Any binder for this rubrerythrin diiron-binding domain-containing protein from Thermodesulfobacteriota faced a problem of mixed chemistry. The site was largely helical, with aliphatic and aromatic side chains lying close to charged and polar ones. Covering nonpolar surface releases water favorably, but burying a charge without a partner is costly, so a binder had to sort one kind of surface from the other.

The target sequence: MMDVLGSAVKQEKESINLYKYLADEASLASLKMLFYSLLKDGQKHLDRITNFKVLHENDAYQPDIHEFLKIFPHIVKDQGINGLCKEEVDFYREVMECKENGINNYKKFLNNASDDKSKKLLTELISQEKIHFDVVRGLCYFITEQQSSR

The starting design, a 66-residue minibinder: EEFLEELSDEDQELFEEVVDEMEDILEEASESDSSDDAVEQVAPQVEYFIRFMFDLLFRVYEINNQ

Predicted structure:
């Protein structure tokens, strides 16, 4: 139990560091907004994991996409001003890989979890990470499709 | 678009707000010096993101109602 949650803490901290690095490296405002939103959600995940013992059953963490949807118009505007570049595609792919690895690790932790509280937490984290993966995948597809159509 | 009526009021308001912003971007493109070229580039982007946003809201709705 302790090793499972400790591994989850390490994983979330690594993701947060990645998002902070990518936000600092991104030149586009829309990309900075995206990575700061991912960073904020990662901090929320870390807080839930580290406060696992005091979580109540009614403290549900439901996935939402509101912060991400607000970014979409900014992405379209930035596309017209700056165009696409290879480095921006690599940023999305790096996040996708991070999310995919994280989801797979959380699924392994879930299979080894013995208590309902840990199972609920891990299920919530997997659901949110799948949504984040879908957001980033759809953005990556948009960017690569625009390059192909040109 | 009937699915949108099943969303919460908050989600519907957000969807409408983002669509309005997307339409403003398209309108700005139509007013540019090379408006035909700008609209041809921006219109597919707006269409993609409206569809993408709709798909994401549906996936979140399914998870939250499981």
């Amino acid at each position: 139990m302790m090793d499972v949650l400790g591994s989850a803490v390490k994983q979330e901290k690594e993701s947060i560091n990645l998002y902070k690095y990518l936000a600092d490296e991104a030149s586009l405002a829309s990309l900075k907004m995206l990575f700061y939103s991912l960073l904020k959600d990662g901090q929320k995940h870390l807080d839930r994991i580290t406060n696992f013992k005091v979580l109540h059953e009614n403290d549900a963490y439901q996935p939402d996409i509101h912060e991400f949807l607000k970014i979409f118009p900014h992405i379209v505007k930035d596309q017209g001003i700056n165009g696409l570049c290879k480095e921006e595609v690599d940023f999305y792919r790096e996040v996708m890989e991070c999310k995919e690895n994280g989801i797979n690790n959380y699924k392994k932790f879930l299979n080894n979890a013995s208590d309902d509280k840990s199972k609920k937490l891990l299920t919530e984290l997997i659901s949110q990470e799948k949504i984040h993966f879908d957001v980033v995948r759809g953005l990556c597809y948009f960017i690569t499709e625009q390059q192909s159509s040109r | 678009e009937e699915f949108l009526e099943e969303l919460s009021d908050e989600d519907q308001e957000l969807f409408e707000e983002v669509v309005d912003e997307m339409e403003d971007i398209l309108e700005e493109a139509s007013e540019s010096d090379s408006s035909d070229d700008a609209v041809e580039q921006v219109a597919p982007q707006v269409e993609y993101f409206i569809r993408f946003m709709f798909d994401l809201l549906f996936r979140v709705y399914e998870i939250n109602n499981q």

All structures and changes in binding described here were computed, and none was measured.

The binder met the target with its second and third helices. The second ran along the target from His66 to Lys77, while the third crossed the target's Leu69 and Phe72 and followed the stretch from Ile131 to Gln146. Each mutant was made from, and compared with, the best design so far, called the working design. All substitutions were in the binder.

## Ile25Val

With Ile25Val, predicted binding weakened sharply. Ile25, on the second helix, had rested against the target's Pro73, Val76 and Lys77, and the mutant could not be placed on the target with confidence. Valine keeps the branching but is one carbon shorter, so the extra reach probably mattered. Ile25 stayed.

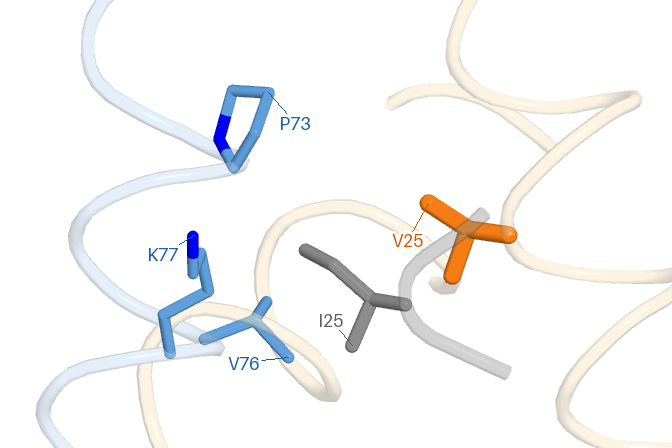
Ile25Val laid onto the earlier pose, with the old side chain gray, the new one orange, and the target's Pro73, Val76 and Lys77 blue. Only one of the repeated predictions is pictured each time, with dashes for its possible hydrogen bonds; the text follows the consensus of the predictions, so the two can differ.

## Leu14Val

Leu14Val, placed in the working design, shifted modelled binding favorably. Valine at this second-helix position met the same target residues as leucine had: His66, Leu69 and Lys70. The contacts therefore did not explain the gain, although a smaller side chain may have let the helix settle more comfortably. Val14 was carried forward.

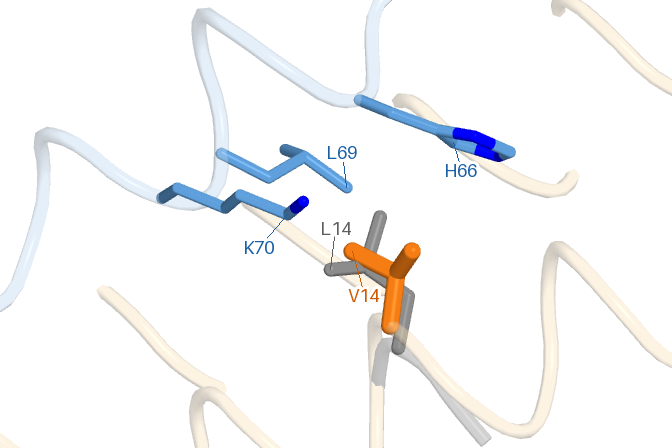
Leu14Val beside the target's His66, Leu69 and Lys70.

## Glu21Gln and Met22Arg

The mutant with Glu21Gln and Met22Arg was predicted to have far lower affinity. Glu21 had touched the target's Pro73, and Met22 had covered Phe72, Pro73 and Val76; afterwards no reliable complex emerged. Bringing a charge to that nonpolar patch was a plausible cause, but the substitutions could not be separated. Both were dropped.

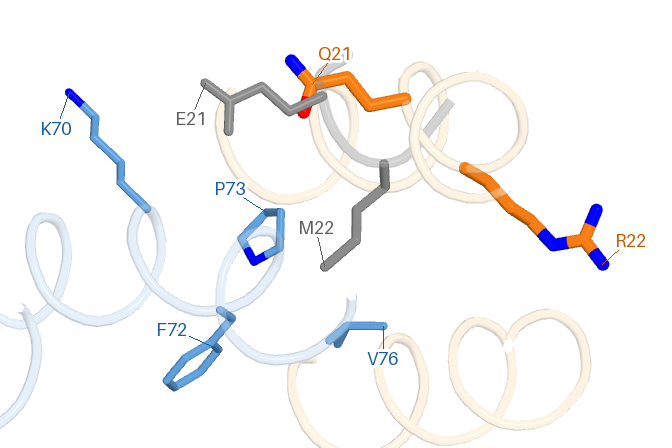
Glu21Gln and Met22Arg near the target's Lys70, Phe72, Pro73 and Val76.

## Val42Ser and Phe52Glu

Carrying Val42Ser and Phe52Glu, the binder was expected to engage the target much less readily. On the third helix, Val42 had only grazed the target's Val76, whereas Phe52 had lain against Phe72, Val135 and Gly138. The mutant's placement was uncertain. A carboxylate would find little there to replace its water, though the serine may also have contributed. Neither was kept.

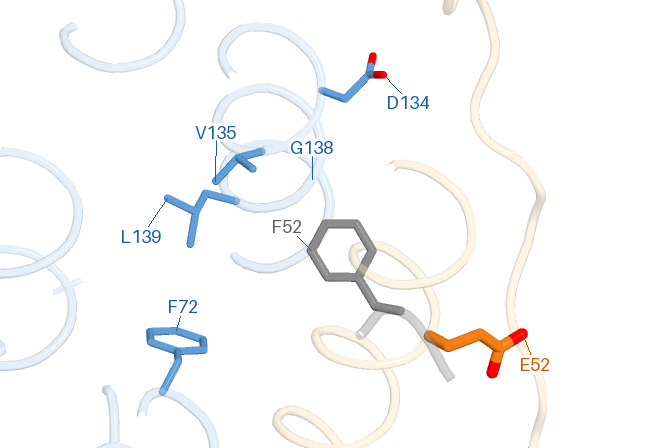
Phe52Glu among the target's Phe72, Asp134, Val135, Gly138 and Leu139.

## Met53Glu

With Met53Glu, computed binding fell steeply. Met53 had extended from the third helix onto the target's Leu69 and Phe72, and its replacement left no trustworthy binding mode. Glutamate is of similar length, so the likely trouble was a charge pressed against hydrocarbon. Methionine was retained.

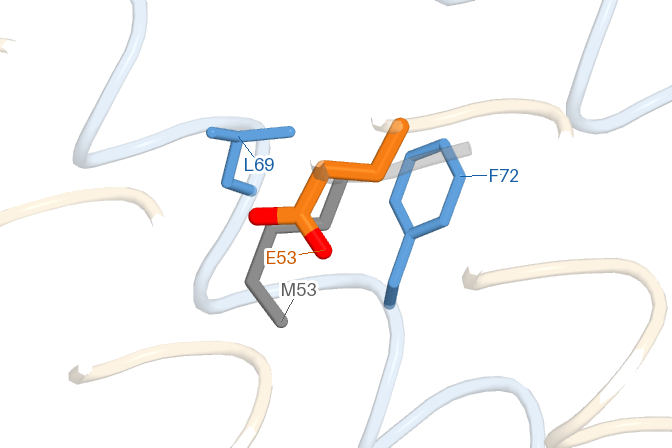
Met53Glu facing the target's Leu69 and Phe72.

## Leu57Met and Val60Lys

Introducing Leu57Met and Val60Lys shifted predicted binding unfavorably. Leu57 had sat firmly against the target's Ile65 and Leu69, which methionine merely brushed. Val60 had contacted Pro63, Ile65 and Ile131, and lysine kept only Ile65. Flexible chains apparently filled this end of the interface less well than branched ones, but their shares of the loss were unknown. The pair was discarded.

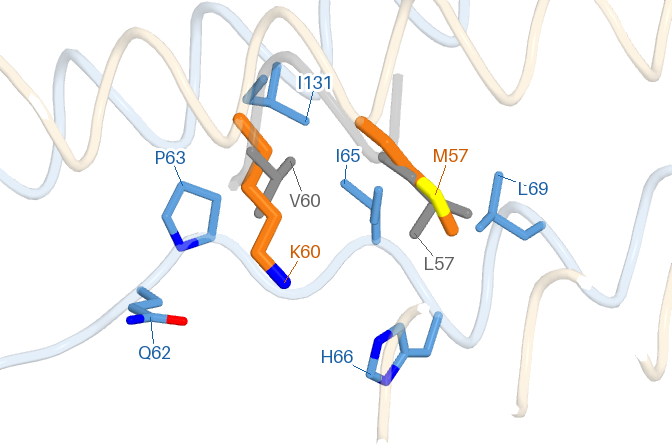
Val60Lys and Leu57Met with the target's Pro63, Ile65, Leu69 and Ile131.

## Tyr48Arg

Tyr48Arg was modelled as strongly affinity-lowering. The third-helix tyrosine had hydrogen-bonded to the backbone of the target's Gly138 while leaning on Tyr141 and Phe142. With arginine, no convincing complex was found. Arginine can donate hydrogen bonds too, but it presumably could not reproduce that geometry together with the aromatic packing. Tyr48 remained.

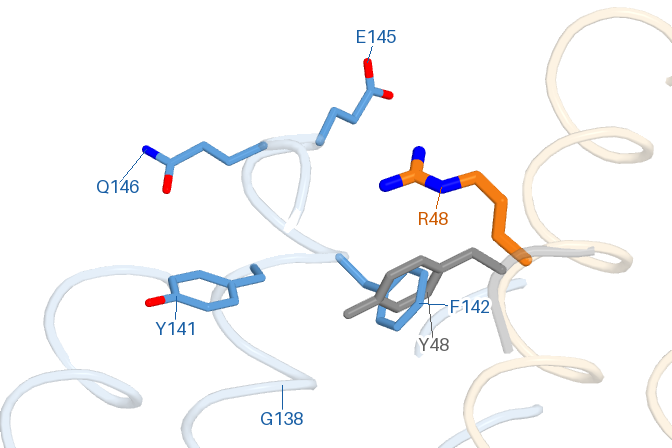
Tyr48Arg near the target's Gly138, Tyr141 and Phe142.

## Met22Leu and Ala38Lys

Given Met22Leu and Ala38Lys, the binder was predicted to bind more readily. Leucine kept the contact with the target's Pro73 but gave up those with Phe72 and Val76. Position 38, on the third helix, made no lasting target contact as either residue. The contacts offered no explanation, and neither substitution could claim the gain alone. Both entered the working design.

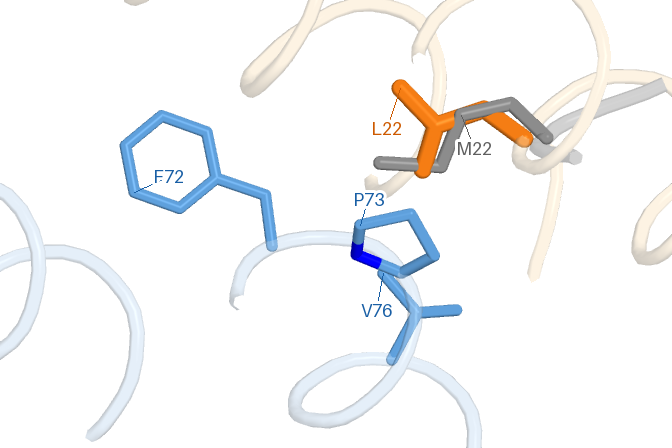
Met22Leu beside the target's Phe72, Pro73 and Val76.

## Val42Trp and Phe52Asp

With Val42Trp and Phe52Asp, expected binding weakened greatly. A bulky indole replaced the valine that had skimmed the target's Val76, and a short acid replaced the ring against Phe72, Val135 and Gly138. No dependable arrangement resulted. This echoed the earlier acid at position 52, but position 42 had again changed with it. Both were set aside.

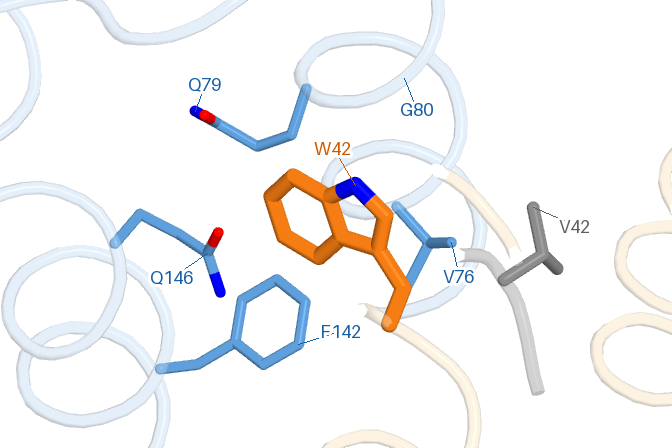
Val42Trp near the target's Val76, Gln79, Phe142 and Gln146.

## Phe49Met and Phe52Arg

Phe49Met and Phe52Arg together moved modelled binding far in the unfavorable direction. Phe49 had nestled among the target's Phe72, Ile75, Val76, Leu139 and Phe142, with Phe52 alongside on Phe72, Val135 and Gly138. The mutant had no well-defined position on the target. It had both lost neighboring rings and gained a charge, and either might have been responsible. The working design stood.

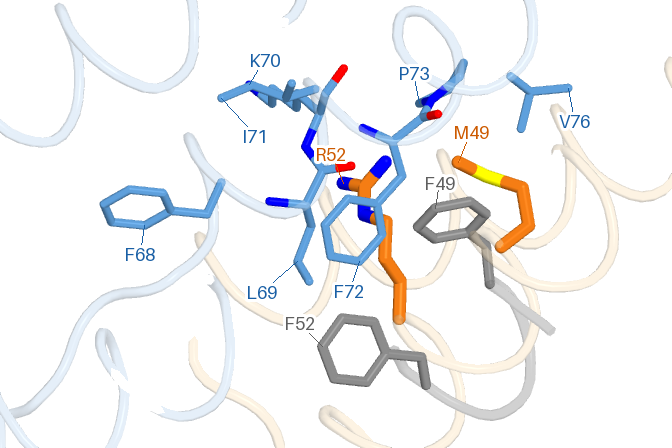
Phe49Met and Phe52Arg laid onto the earlier pose, near the target's Leu69, Phe72, Pro73 and Val76.

## Val18Leu and Val60Leu

The combination of Val18Leu and Val60Leu was computed to reduce affinity severely. In the working design, Val18 met the target's Leu69, Lys70 and Pro73, and Val60 met Pro63, Ile65 and Ile131. The leucine version could not be positioned reliably. Since both positions stayed nonpolar, size or shape at one or both was the likely problem. The valines were kept.

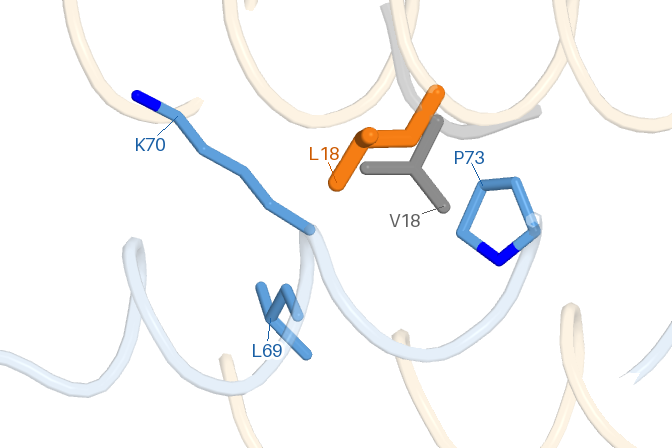
Val18Leu against the target's Leu69, Lys70 and Pro73.

## Phe49Met

Bearing Phe49Met alone, the binder was expected to bind about as before. Methionine reached the same target residues as the ring had (Phe72, Ile75, Val76, Leu139 and Phe142), and the binder's Phe52 picked up Leu139. A pliable nonpolar chain evidently could serve here, which pointed to Phe52Arg as the main liability in the earlier pair. With no gain, Phe49 stayed.

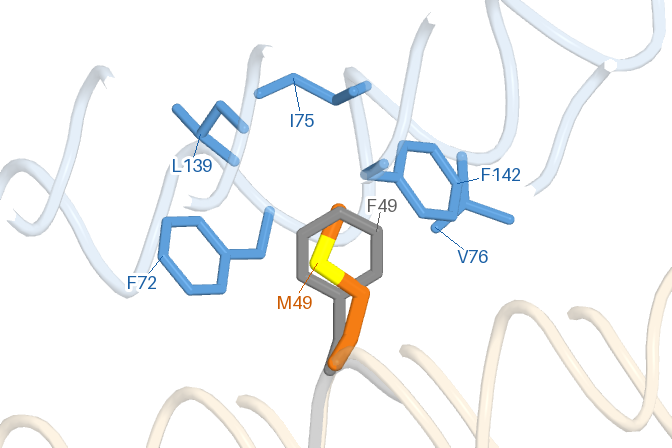
Phe49Met among the target's Phe72, Ile75, Val76, Leu139 and Phe142.

## Leu22Glu

With Leu22Glu, predicted binding dropped drastically. Leu22 had rested on the target's Pro73, and the glutamate mutant yielded no credible complex. Methionine and leucine had both been accommodated here, while arginine had appeared in another heavy loss, suggesting that this position needed to be nonpolar. Leucine was retained.

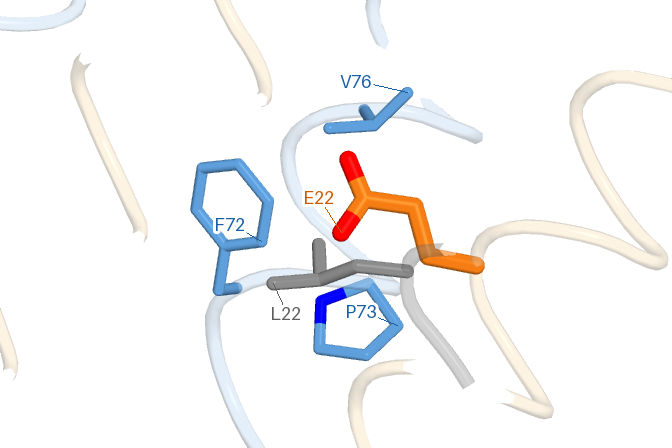
Leu22Glu near the target's Phe72, Pro73 and Val76.

## Arg59Lys

Arg59Lys left modelled binding about where it was. Lysine, on the third helix, preserved the salt bridge to the target's Asp134 and added contact with Ile131, while remaining close to the like-charged Arg137. Either cation seemed adequate for the pairing. The working design kept Arg59.

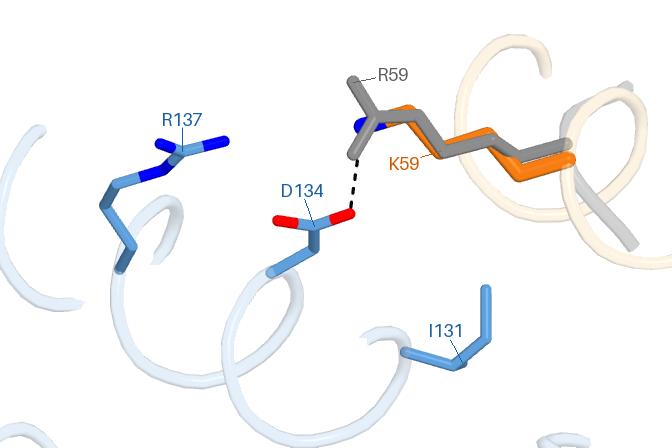
Arg59Lys with the target's Ile131, Asp134 and Arg137.

## Phe49Arg and Leu56Arg

The Phe49Arg and Leu56Arg mutant was predicted to lose much of its affinity. Phe49 had occupied the nonpolar patch between the target's Phe72 and Phe142, and Leu56 had covered Phe72, Asp134 and Val135. The mutant's binding mode was unresolved. Despite the nearby Asp134, burying these charges was probably too costly, though neither was tested alone. Neither was adopted.

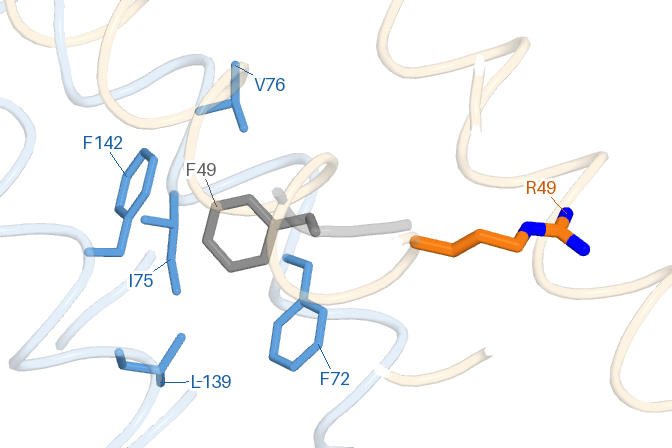
Phe49Arg laid onto the earlier pose, among the target's Phe72, Ile75, Val76, Leu139 and Phe142.

## Asn64Arg

With Asn64Arg in place, the binder was computed to engage the target much as before. At the end of the third helix, arginine kept asparagine's contact with the target's loop residue Gln62 and added a hydrogen bond to the Pro63 backbone. The binder's Arg59 also no longer lay close to the target's Arg137. An exposed hydrogen bond competes with water, which may explain the lack of benefit. The substitution was not taken up here.

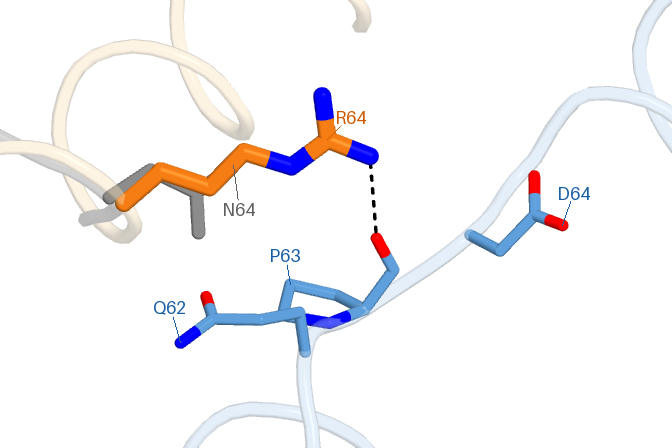
Asn64Arg beside the target's Gln62, Pro63 and Asp64.

## Glu17Met and Glu21Arg

With Glu17Met and Glu21Arg, expected binding weakened markedly. Position 17 went from grazing the target's Lys70 to lying on Pro73, and position 21 moved from Pro73 to Val76 and Lys77. The binder as a whole had shifted. Its Val14 traded the target's His66 for Pro73, its Val18 traded Leu69 and Lys70 for Phe72, and its Leu22 gained Val76. Removing acids near the target's lysines may have let the helix slip. Both glutamates stayed.

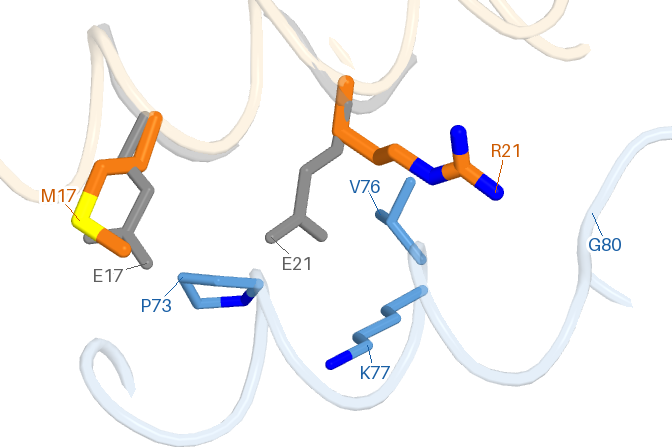
Glu21Arg and Glu17Met, with the old binder laid onto the new pose, near the target's Pro73, Val76 and Lys77.

## Glu1Ser and Asn64Arg

Glu1Ser and Asn64Arg, placed together in the working design, shifted predicted binding favorably. Position 1, in a loop, had no persistent target contact before or after. Arg64 again hydrogen-bonded to the backbone of the target's Pro63, this time without the Gln62 contact, and the binder's Arg59 gained packing against its salt-bridge partner, Asp134. Because Asn64Arg alone had changed little, the gain seemed to need Glu1Ser, by itself or in combination, for reasons the contacts did not reveal. Both were kept.

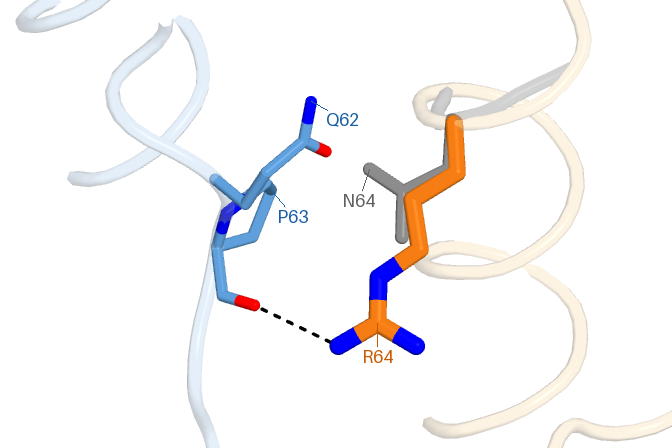
Asn64Arg beside the target's Gln62 and Pro63.

## What the predictions favored

That mutant was the best design overall, carrying Glu1Ser, Leu14Val, Met22Leu, Ala38Lys and Asn64Arg. It was predicted to bind far better than the starting design, and its interface was modelled with confidence.

The final sequence: SEFLEELSDEDQEVFEEVVDELEDILEEASESDSSDDKVEQVAPQVEYFIRFMFDLLFRVYEIRNQ

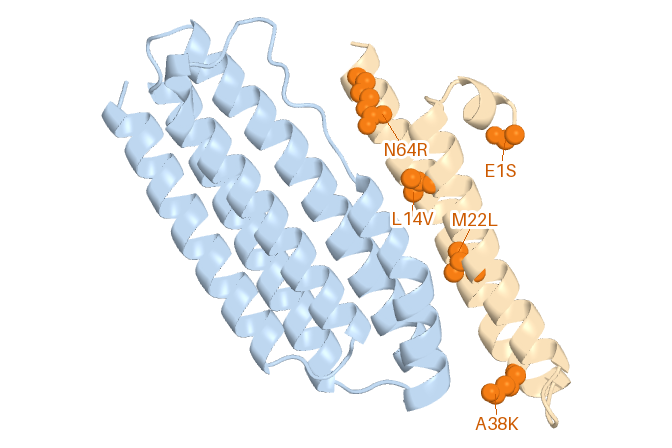
The final complex, with the target pale blue, the binder pale orange, and side chains that differ from the start as orange spheres.

The predictions favored a nonpolar center around the target's Leu69, Phe72, Pro73, Val76 and Val135, covered by binder positions 22, 25, 49, 52, 53 and 56. Leucine or methionine suited position 22, phenylalanine or methionine suited 49, and Phe52, Met53 and Leu56 were best left alone. Fit mattered as well as hydrophobicity: isoleucine was preferred to valine at 25, but valine to leucine at 14. On the evidence of paired substitutions only, Val18, Leu57 and Val60 were also worth preserving.

Around that center, the models favored tyrosine at 48, joining aromatic packing to a hydrogen bond with the target's Gly138 backbone. Either arginine or lysine at 59 could pair with the target's Asp134, and arginine was accommodated at 64. The binder's Asp11 and Gln45 hydrogen-bonded to the target's His66 and Gln146 in the final model, but were never varied.

Above all, the predictions argued against charge in the center, most directly at positions 22 and 53. They also warned against replacing Glu17 and Glu21 together with methionine and arginine, which displaced the binder. The favored designs matched nonpolar side chains closely to the middle of the site and kept their charges at the rim.